This 66-residue minibinder starts with its first strand lying alongside a strand of its target, a bacterial bulb-type lectin domain-containing protein.

Target sequence: MDLANGNVVSATLAGNTTFTFTGATASTACSFGLYLTQDATGSRTVTWPASVKWSGGAPTLSTAANAVDILVFETINGGTTWYGSLVGTNFS

Starting binder: DVNITLEFNKDGSITYVFVTDSKRLMKAIAAAMKRLAKEDPNVSVESETEKGGIHVLIVRKRPPNQ

The predicted pose of the binder on its target:
């Protein structure tokens, strides 16, 4: 489990993980990137907050051990609605 | 299982709230965050508590440009 470096959050999934995005943002726009790395077990699941909208529904994340997926999240209304995009999957 | 809450604060800092019922996961997370807090002055462990088998760790990361 890692912390953000700038506007990028990196996390290694050591178990099934549920994310929640909260807070009244100080600006009208807030964005961050998320790098998800499957651990040596792989197949860890992620549950996204209901406030996240996806193009065509929630993305399918990699299940292979050590695979990296990259996502970007943006809000323009202080976190009431987030827009999520899957940038890439299964980087090795 | 772990729940991670990202709280985006007005000053540009991010608060991370880790909640898990796994003692092993919490031990690993807490150790990693305490090590980061030693190495990065913008990282601080704000709280580490446990109630009824639910472990909560709160960590704050301040942006370097704030």
């Amino acid at each position: 489990m890692d912390l953000a470096n700038g506007n990028v959050v990196s996390a290694t999934l050591a178990g099934n993980t549920t994310f929640t995005f909260t807070g009244a943002t100080a600006s009208t726009a807030c964005s961050f990137g998320l790098y998800l790395t499957q651990d040596a077990t792989g197949s860890r699941t992620v549950t996204w907050p209901a406030s996240v909208k996806w193009s065509g529904g929630a993305p399918t994340l990699s299940t292979a051990a050590n695979a990296v997926d990259i996502l970007v999240f943006e809000t323009i209304n202080g976190g009431t609605t987030w827009y999520g995009s899957l940038v890439g999957t299964n980087f090795s | 299982d772990v729940n991670i809450t990202l709280e985006f604060n007005k000053d540009g800092s991010i608060t991370y709230v880790f909640v898990t019922d796994s003692k092993r996961l919490m031990k690993a997370i807490a150790a990693a965050m305490k090590r980061l807090a030693k190495e990065d002055p913008n990282v601080s462990v704000e709280s580490e508590t446990e109630k009824g088998g639910i472990h909560v760790l709160i960590v704050r990361k301040r942006p370097p440009n704030q």

Binder Val2, Ile4, Leu6 and Phe8 form backbone hydrogen bonds along target Asn16, Thr18, Thr20 and Thr22, while the binder's helix rests against target Met1, Leu3 and Ala14. All structures and effects on binding here come from computation, not experiment. Each design is compared with the template, the best design so far.

What happens when isoleucine 4 changes to leucine and leucine 25 to glutamate? Ile4 touches target Met1, Thr17 and Phe19; Leu25, in the helix, meets target Ala14.

Result: Predicted binding is much stronger, and both mutations enter the template. Leu4 keeps target Phe19, while Glu25 only grazes the target. The binder shifts, bringing its Leu6, Ile14 and Ile29 against target Phe19, Val9 and Ala14, respectively. This design alone cannot apportion the credit.

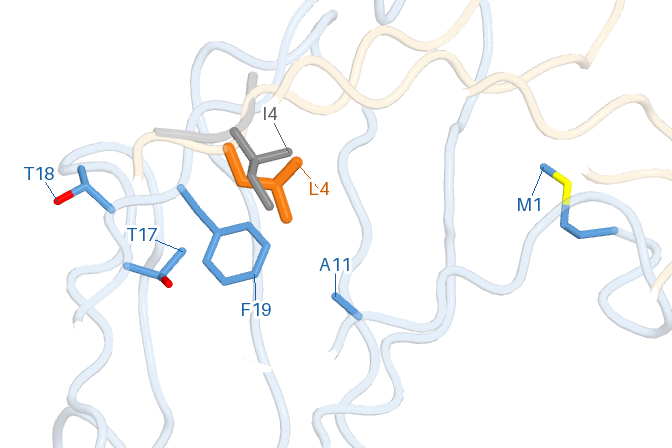
Isoleucine 4 (gray) to leucine (orange), with target Met1, Thr17 and Phe19 in blue. Throughout, dashed lines are the polar contacts of just the one model drawn; the discussion ignores those that don't recur across predictions.

How does leucine 6 to glutamine fare? Leu6 sits among target Val9, Phe19, Phe21 and Phe32.

Result: By the model, this design is far less likely to bind, and it has no reliable placement. A polar amide probably suits this oily patch poorly.

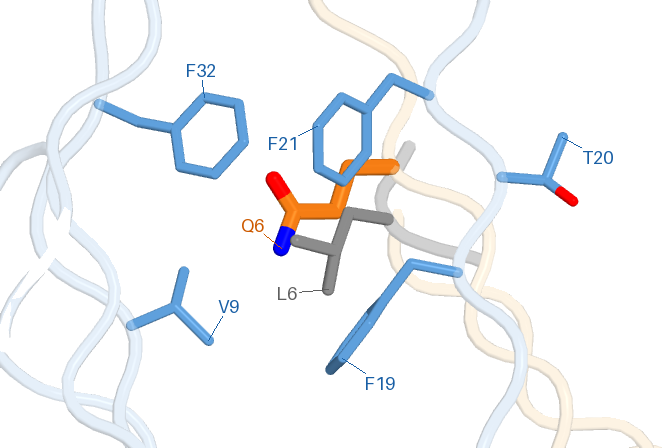
Leucine 6 to glutamine, with target Phe19, Phe21 and Phe32.

What about valine 2 to threonine? Val2 touches target Thr17 near the strand's beginning.

Result: Predicted binding is about the same. Thr2 loses that packing but keeps the backbone bonds, perhaps because it shares valine's strand-friendly branched shape. The template keeps valine.

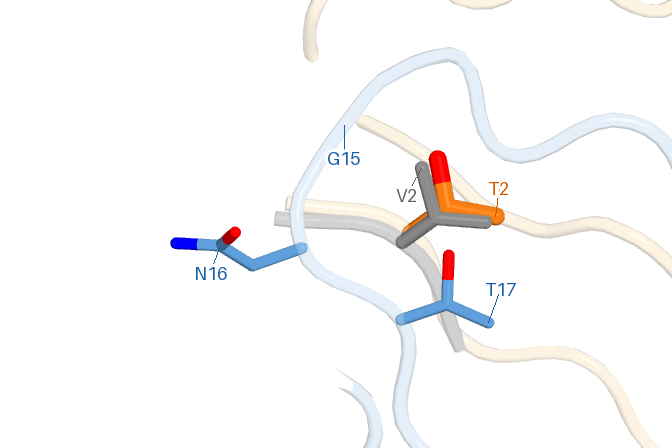
Valine 2 to threonine, with target Asn16 and Thr17.

What does leucine 6 to tryptophan do where leucine meets target Val9 and the phenylalanine cluster?

Result: Predicted binding is much weaker. The model cannot place the binder with confidence; tryptophan is hydrophobic but probably too bulky here.

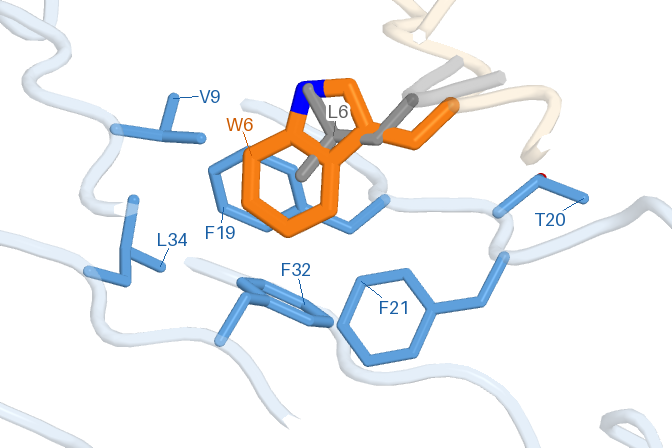
Leucine 6 to tryptophan, with target Phe19, Phe21 and Phe32.

Does valine 2 to glutamine matter, given valine's contact with target Thr17?

Result: The model rates binding far less likely. Gln2 hydrogen-bonds to target Thr17, but binder Leu6 loses target Phe19. Since threonine is tolerated, a short, branched shape may count for more than an added hydrogen bond.

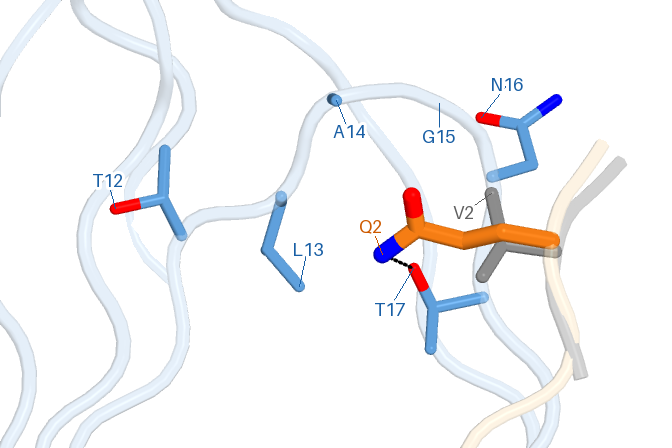
Valine 2 to glutamine, with target Asn16 and Thr17.

What follows from isoleucine 14 to asparagine? On the binder's second strand, Ile14 contacts target Asn7 and Val9.

Result: Predicted binding is weaker. Asn14 makes no lasting target contact, suggesting that target Val9 prefers a hydrophobic neighbor.

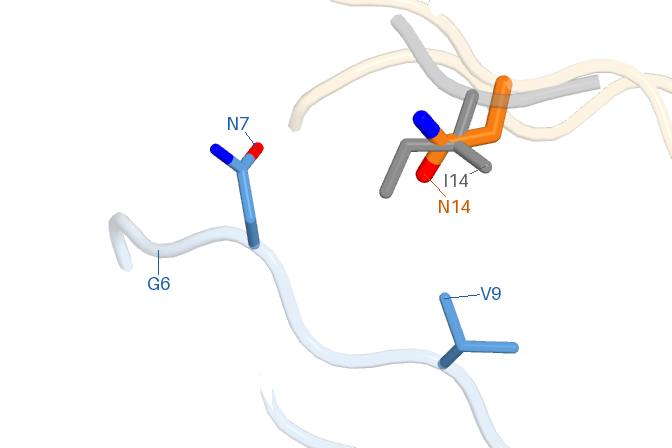
Isoleucine 14 to asparagine, with target Asn7 and Val9.

And aspartate 1 to serine, at the binder's tip? Asp1 only brushes target Asn16.

Result: Predicted binding is stronger, and Ser1 joins the template. Serine also just brushes that residue, so the contacts do not explain the gain.

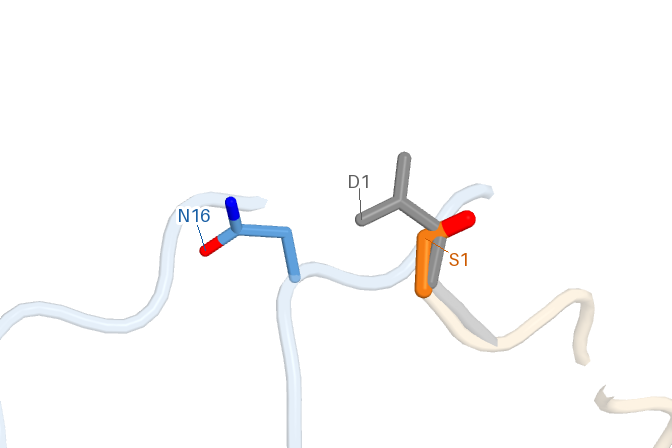
Aspartate 1 to serine, with target Asn16.

How does tyrosine 16 to methionine compare? In the template, this second-strand tyrosine lies against target Val9.

Result: The design is far more likely to bind, by the model, and Met16 is carried forward. It still touches target Val9, while binder Ile14 reaches target Phe32, and binder Gly12 and Lys61 gain backbone hydrogen bonds to target Asn7. A slimmer, flexible side chain may let its neighbors settle closer.

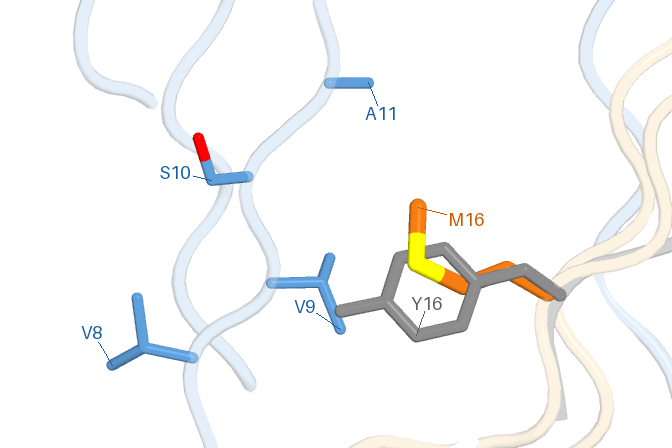
Tyrosine 16 to methionine, with target Val9, Ser10 and Ala11.

What if serine 1 to lysine accompanies isoleucine 29 to valine? Ser1 skims target Asn16, and the helix's Ile29 rests on target Ala14.

Result: The pair weakens predicted binding. Both new residues make only glancing contact, and the contacts gained with Met16 disappear. Either mutation could be responsible.

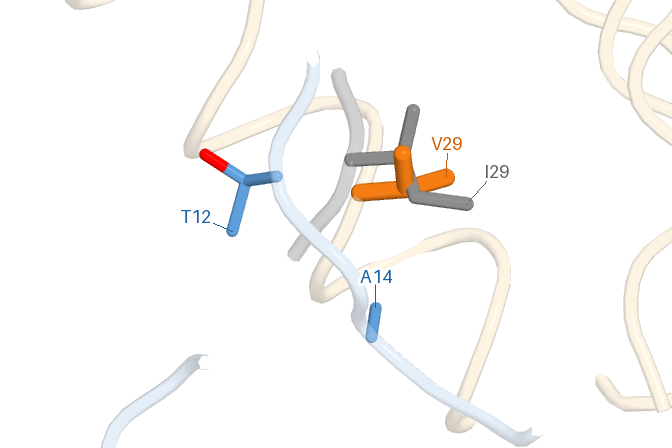
Isoleucine 29 to valine, with target Thr12 and Ala14.

What comes of leucine 4 to phenylalanine, where leucine touches target Phe19?

Result: Binding becomes less likely, by the model. The ring adds contacts with target Ala11 and Thr17, but binder Phe8 loses target Phe21 and binder Ile14 loses target Phe32. Extra bulk may disturb packing farther along the interface.

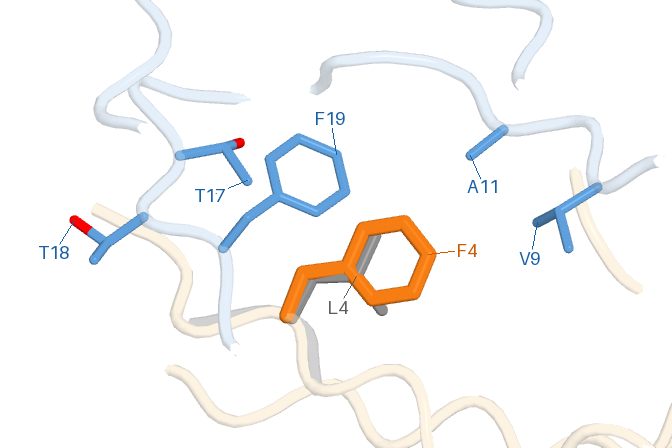
Leucine 4 to phenylalanine, with target Ala11, Thr17 and Phe19.

How do leucine 6 to isoleucine and methionine 16 to leucine fare together? Leu6 contacts target Phe19, Phe21 and Phe32; Met16 contacts target Val9.

Result: Predicted binding is weaker. Both positions keep their partners, yet binder Phe8 loses target Phe21 and binder Ile14 loses target Phe32. Side-chain shape seems to matter, though the two effects cannot be separated.

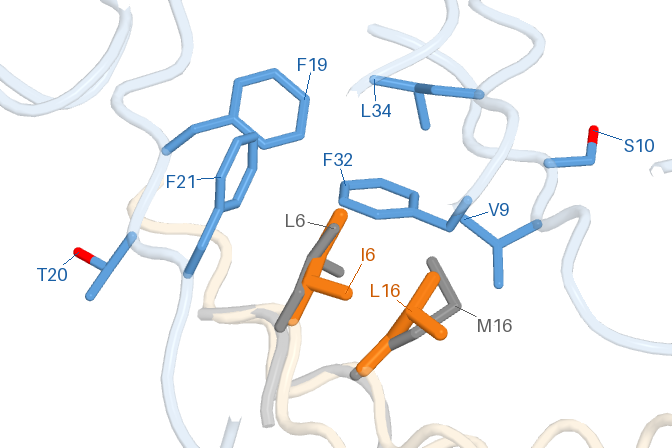
Leucine 6 to isoleucine and methionine 16 to leucine, with target Val9, Phe19, Phe21 and Phe32.

What about phenylalanine 8 to proline? Phe8 touches target Phe21, Phe32 and Trp82, and its backbone bonds to target Thr22.

Result: The prediction hardly moves, and Phe8 stays. Proline, which has no backbone NH, loses the bond but nestles against target Cys30, Phe32 and Trp82, which may compensate.

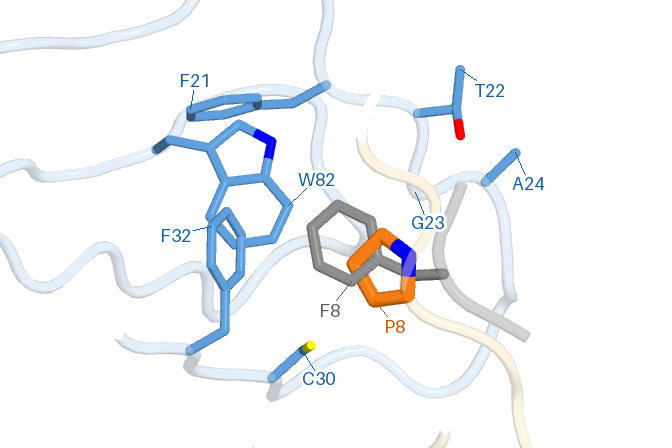
Phenylalanine 8 to proline, with target Cys30, Phe32 and Trp82.

And phenylalanine 8 to leucine, facing the same aromatic residues on the target?

Result: Predicted binding is essentially unchanged, as is the template. Leu8 keeps the backbone bond and touches target Cys30, Phe32 and Trp82. An aromatic ring appears optional here.

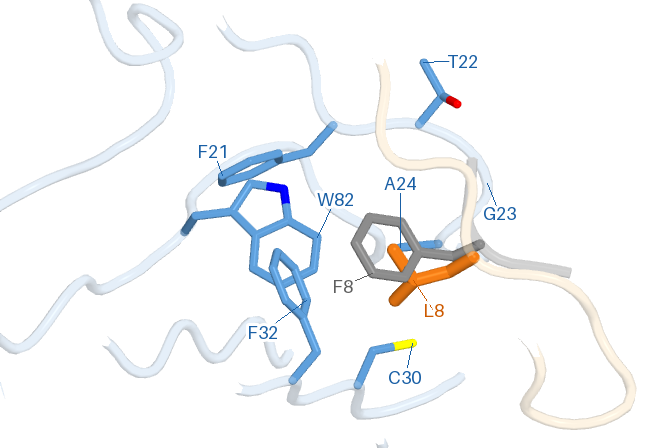
Phenylalanine 8 to leucine, with target Cys30, Phe32 and Trp82.

What does leucine 4 to valine do at the contact with target Phe19?

Result: The model finds binding about equally likely, so Leu4 remains. Valine reaches target Thr17 and Phe19 with its backbone bonds intact, suggesting that a smaller side chain suffices.

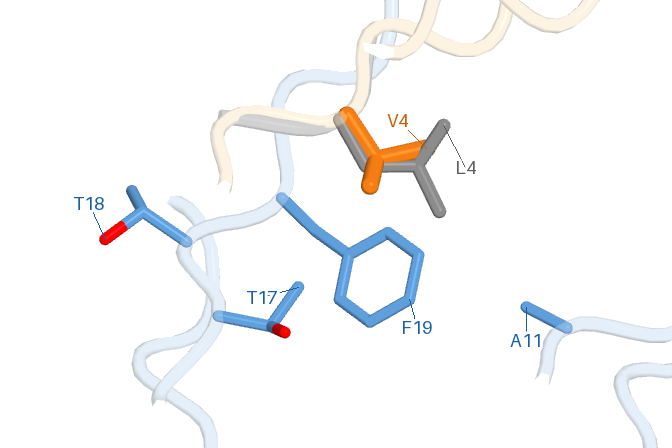
Leucine 4 to valine, with target Thr17 and Phe19.

Does leucine 36 to methionine matter? This helix leucine scarcely reaches target Ser10.

Result: Predicted binding holds steady, and Leu36 stays. Methionine makes fuller contact with that serine, apparently to little effect.

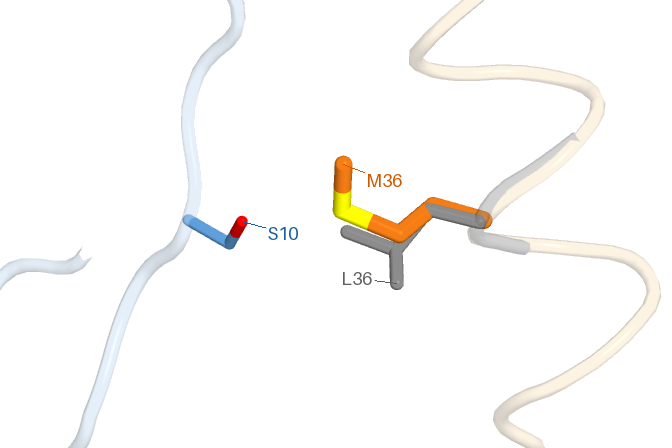
Leucine 36 to methionine, with target Ser10.

How about serine 1 to glutamine, where serine lightly touches target Asn16?

Result: There is no clear change in predicted binding, and Ser1 is retained. Gln1 hydrogen-bonds to target Thr18 and the backbone of target Asn16, but at a chain end such bonds may merely replace bonds to water.

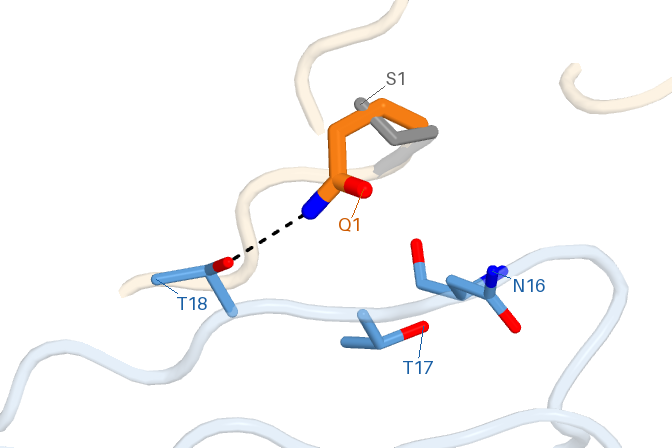
Serine 1 to glutamine, with target Asn16 and Thr18.

What if leucine 4 to isoleucine restores the starting residue against target Phe19?

Result: Binding is about as likely as before, by the model; the template keeps Leu4. Isoleucine touches target Thr17 and Phe19. This hints that Glu25 drove the first design's gain, although the template has since changed elsewhere.

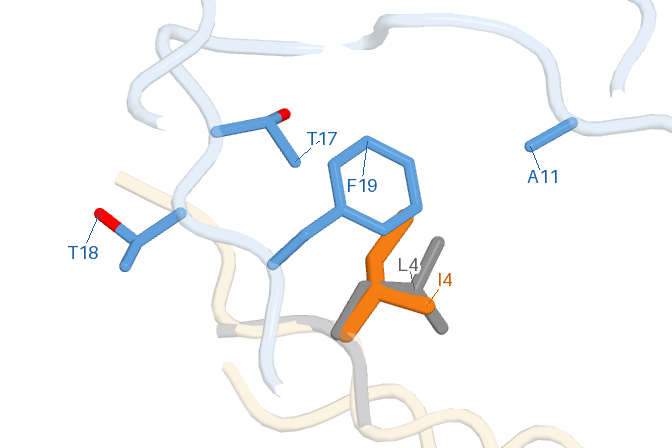
Leucine 4 to isoleucine, with target Thr17 and Phe19.

How does isoleucine 29 to arginine fare, where isoleucine rests on target Ala14?

Result: Predicted binding is much weaker. Arg29 keeps that contact and hydrogen-bonds to target Thr17 and the backbone of target Gly15. However, binder Ile14 loses target Phe32, and binder Lys61 loses its backbone bond to target Asn7. Accommodating a long, charged side chain may unsettle the wider interface.

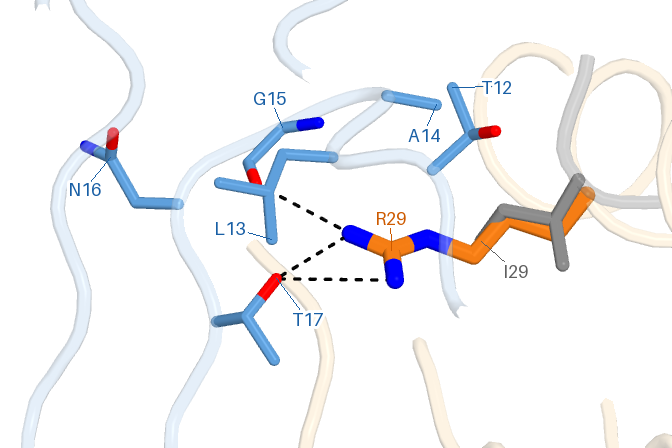
Isoleucine 29 to arginine, with target Ala14, Gly15 and Thr17.

What happens with leucine 6 to arginine plus arginine 62 to isoleucine? Leu6 sits in the target's phenylalanine cluster; Arg62, in a loop, grazes target Asn7.

Result: The model makes this design far less likely to bind and finds no dependable arrangement for it. A charge among the phenylalanines is a plausible cause, though the mutation at 62 may contribute.

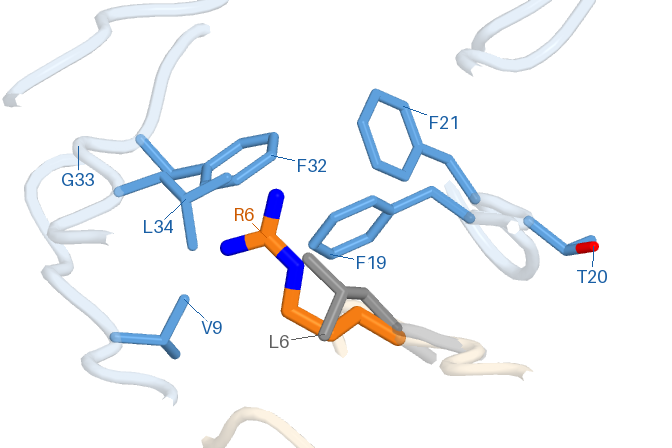
Leucine 6 to arginine, overlaid on the template's pose, with target Phe19, Phe21 and Phe32.

The best design overall combines aspartate 1 to serine, isoleucine 4 to leucine, tyrosine 16 to methionine and leucine 25 to glutamate. Its interface is confidently modelled, and its predicted binding is much stronger than the starting design's.

Final binder: SVNLTLEFNKDGSITMVFVTDSKREMKAIAAAMKRLAKEDPNVSVESETEKGGIHVLIVRKRPPNQ

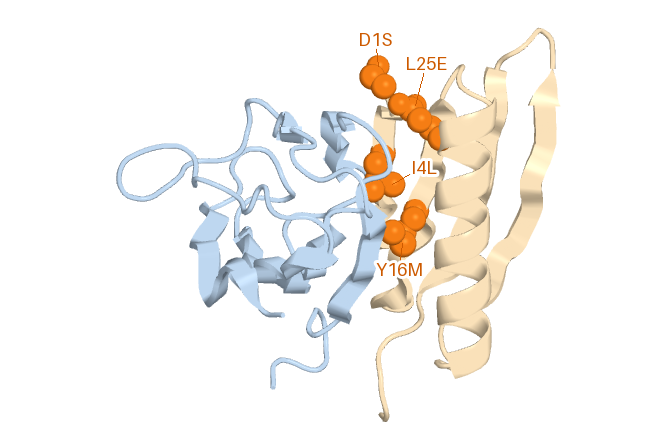
The final complex, with the target pale blue, the binder pale orange and side chains that differ from the start as orange spheres.

For this target, the predictions favor a binder strand paired along target Asn16 to Thr22, carrying well-fitted, mostly hydrophobic side chains. Binder position 6 looks the most demanding, with leucine preferred against target Phe19, Phe21 and Phe32. On the same binder strand, position 2 suits valine or threonine, position 4 takes leucine, isoleucine or valine, and position 8 accepts phenylalanine, leucine or proline.

Elsewhere on the binder, the model favors Ile14 and Met16 over target Val9, Ile29 against target Ala14, a neutral polar residue at position 1, and probably glutamate at 25. It disfavors polar or oversized residues at 6, glutamine at 2, phenylalanine at 4, asparagine at 14 and arginine at 29. Added hydrogen bonds do not by themselves strengthen predicted binding, especially when hydrophobic packing is lost along the way.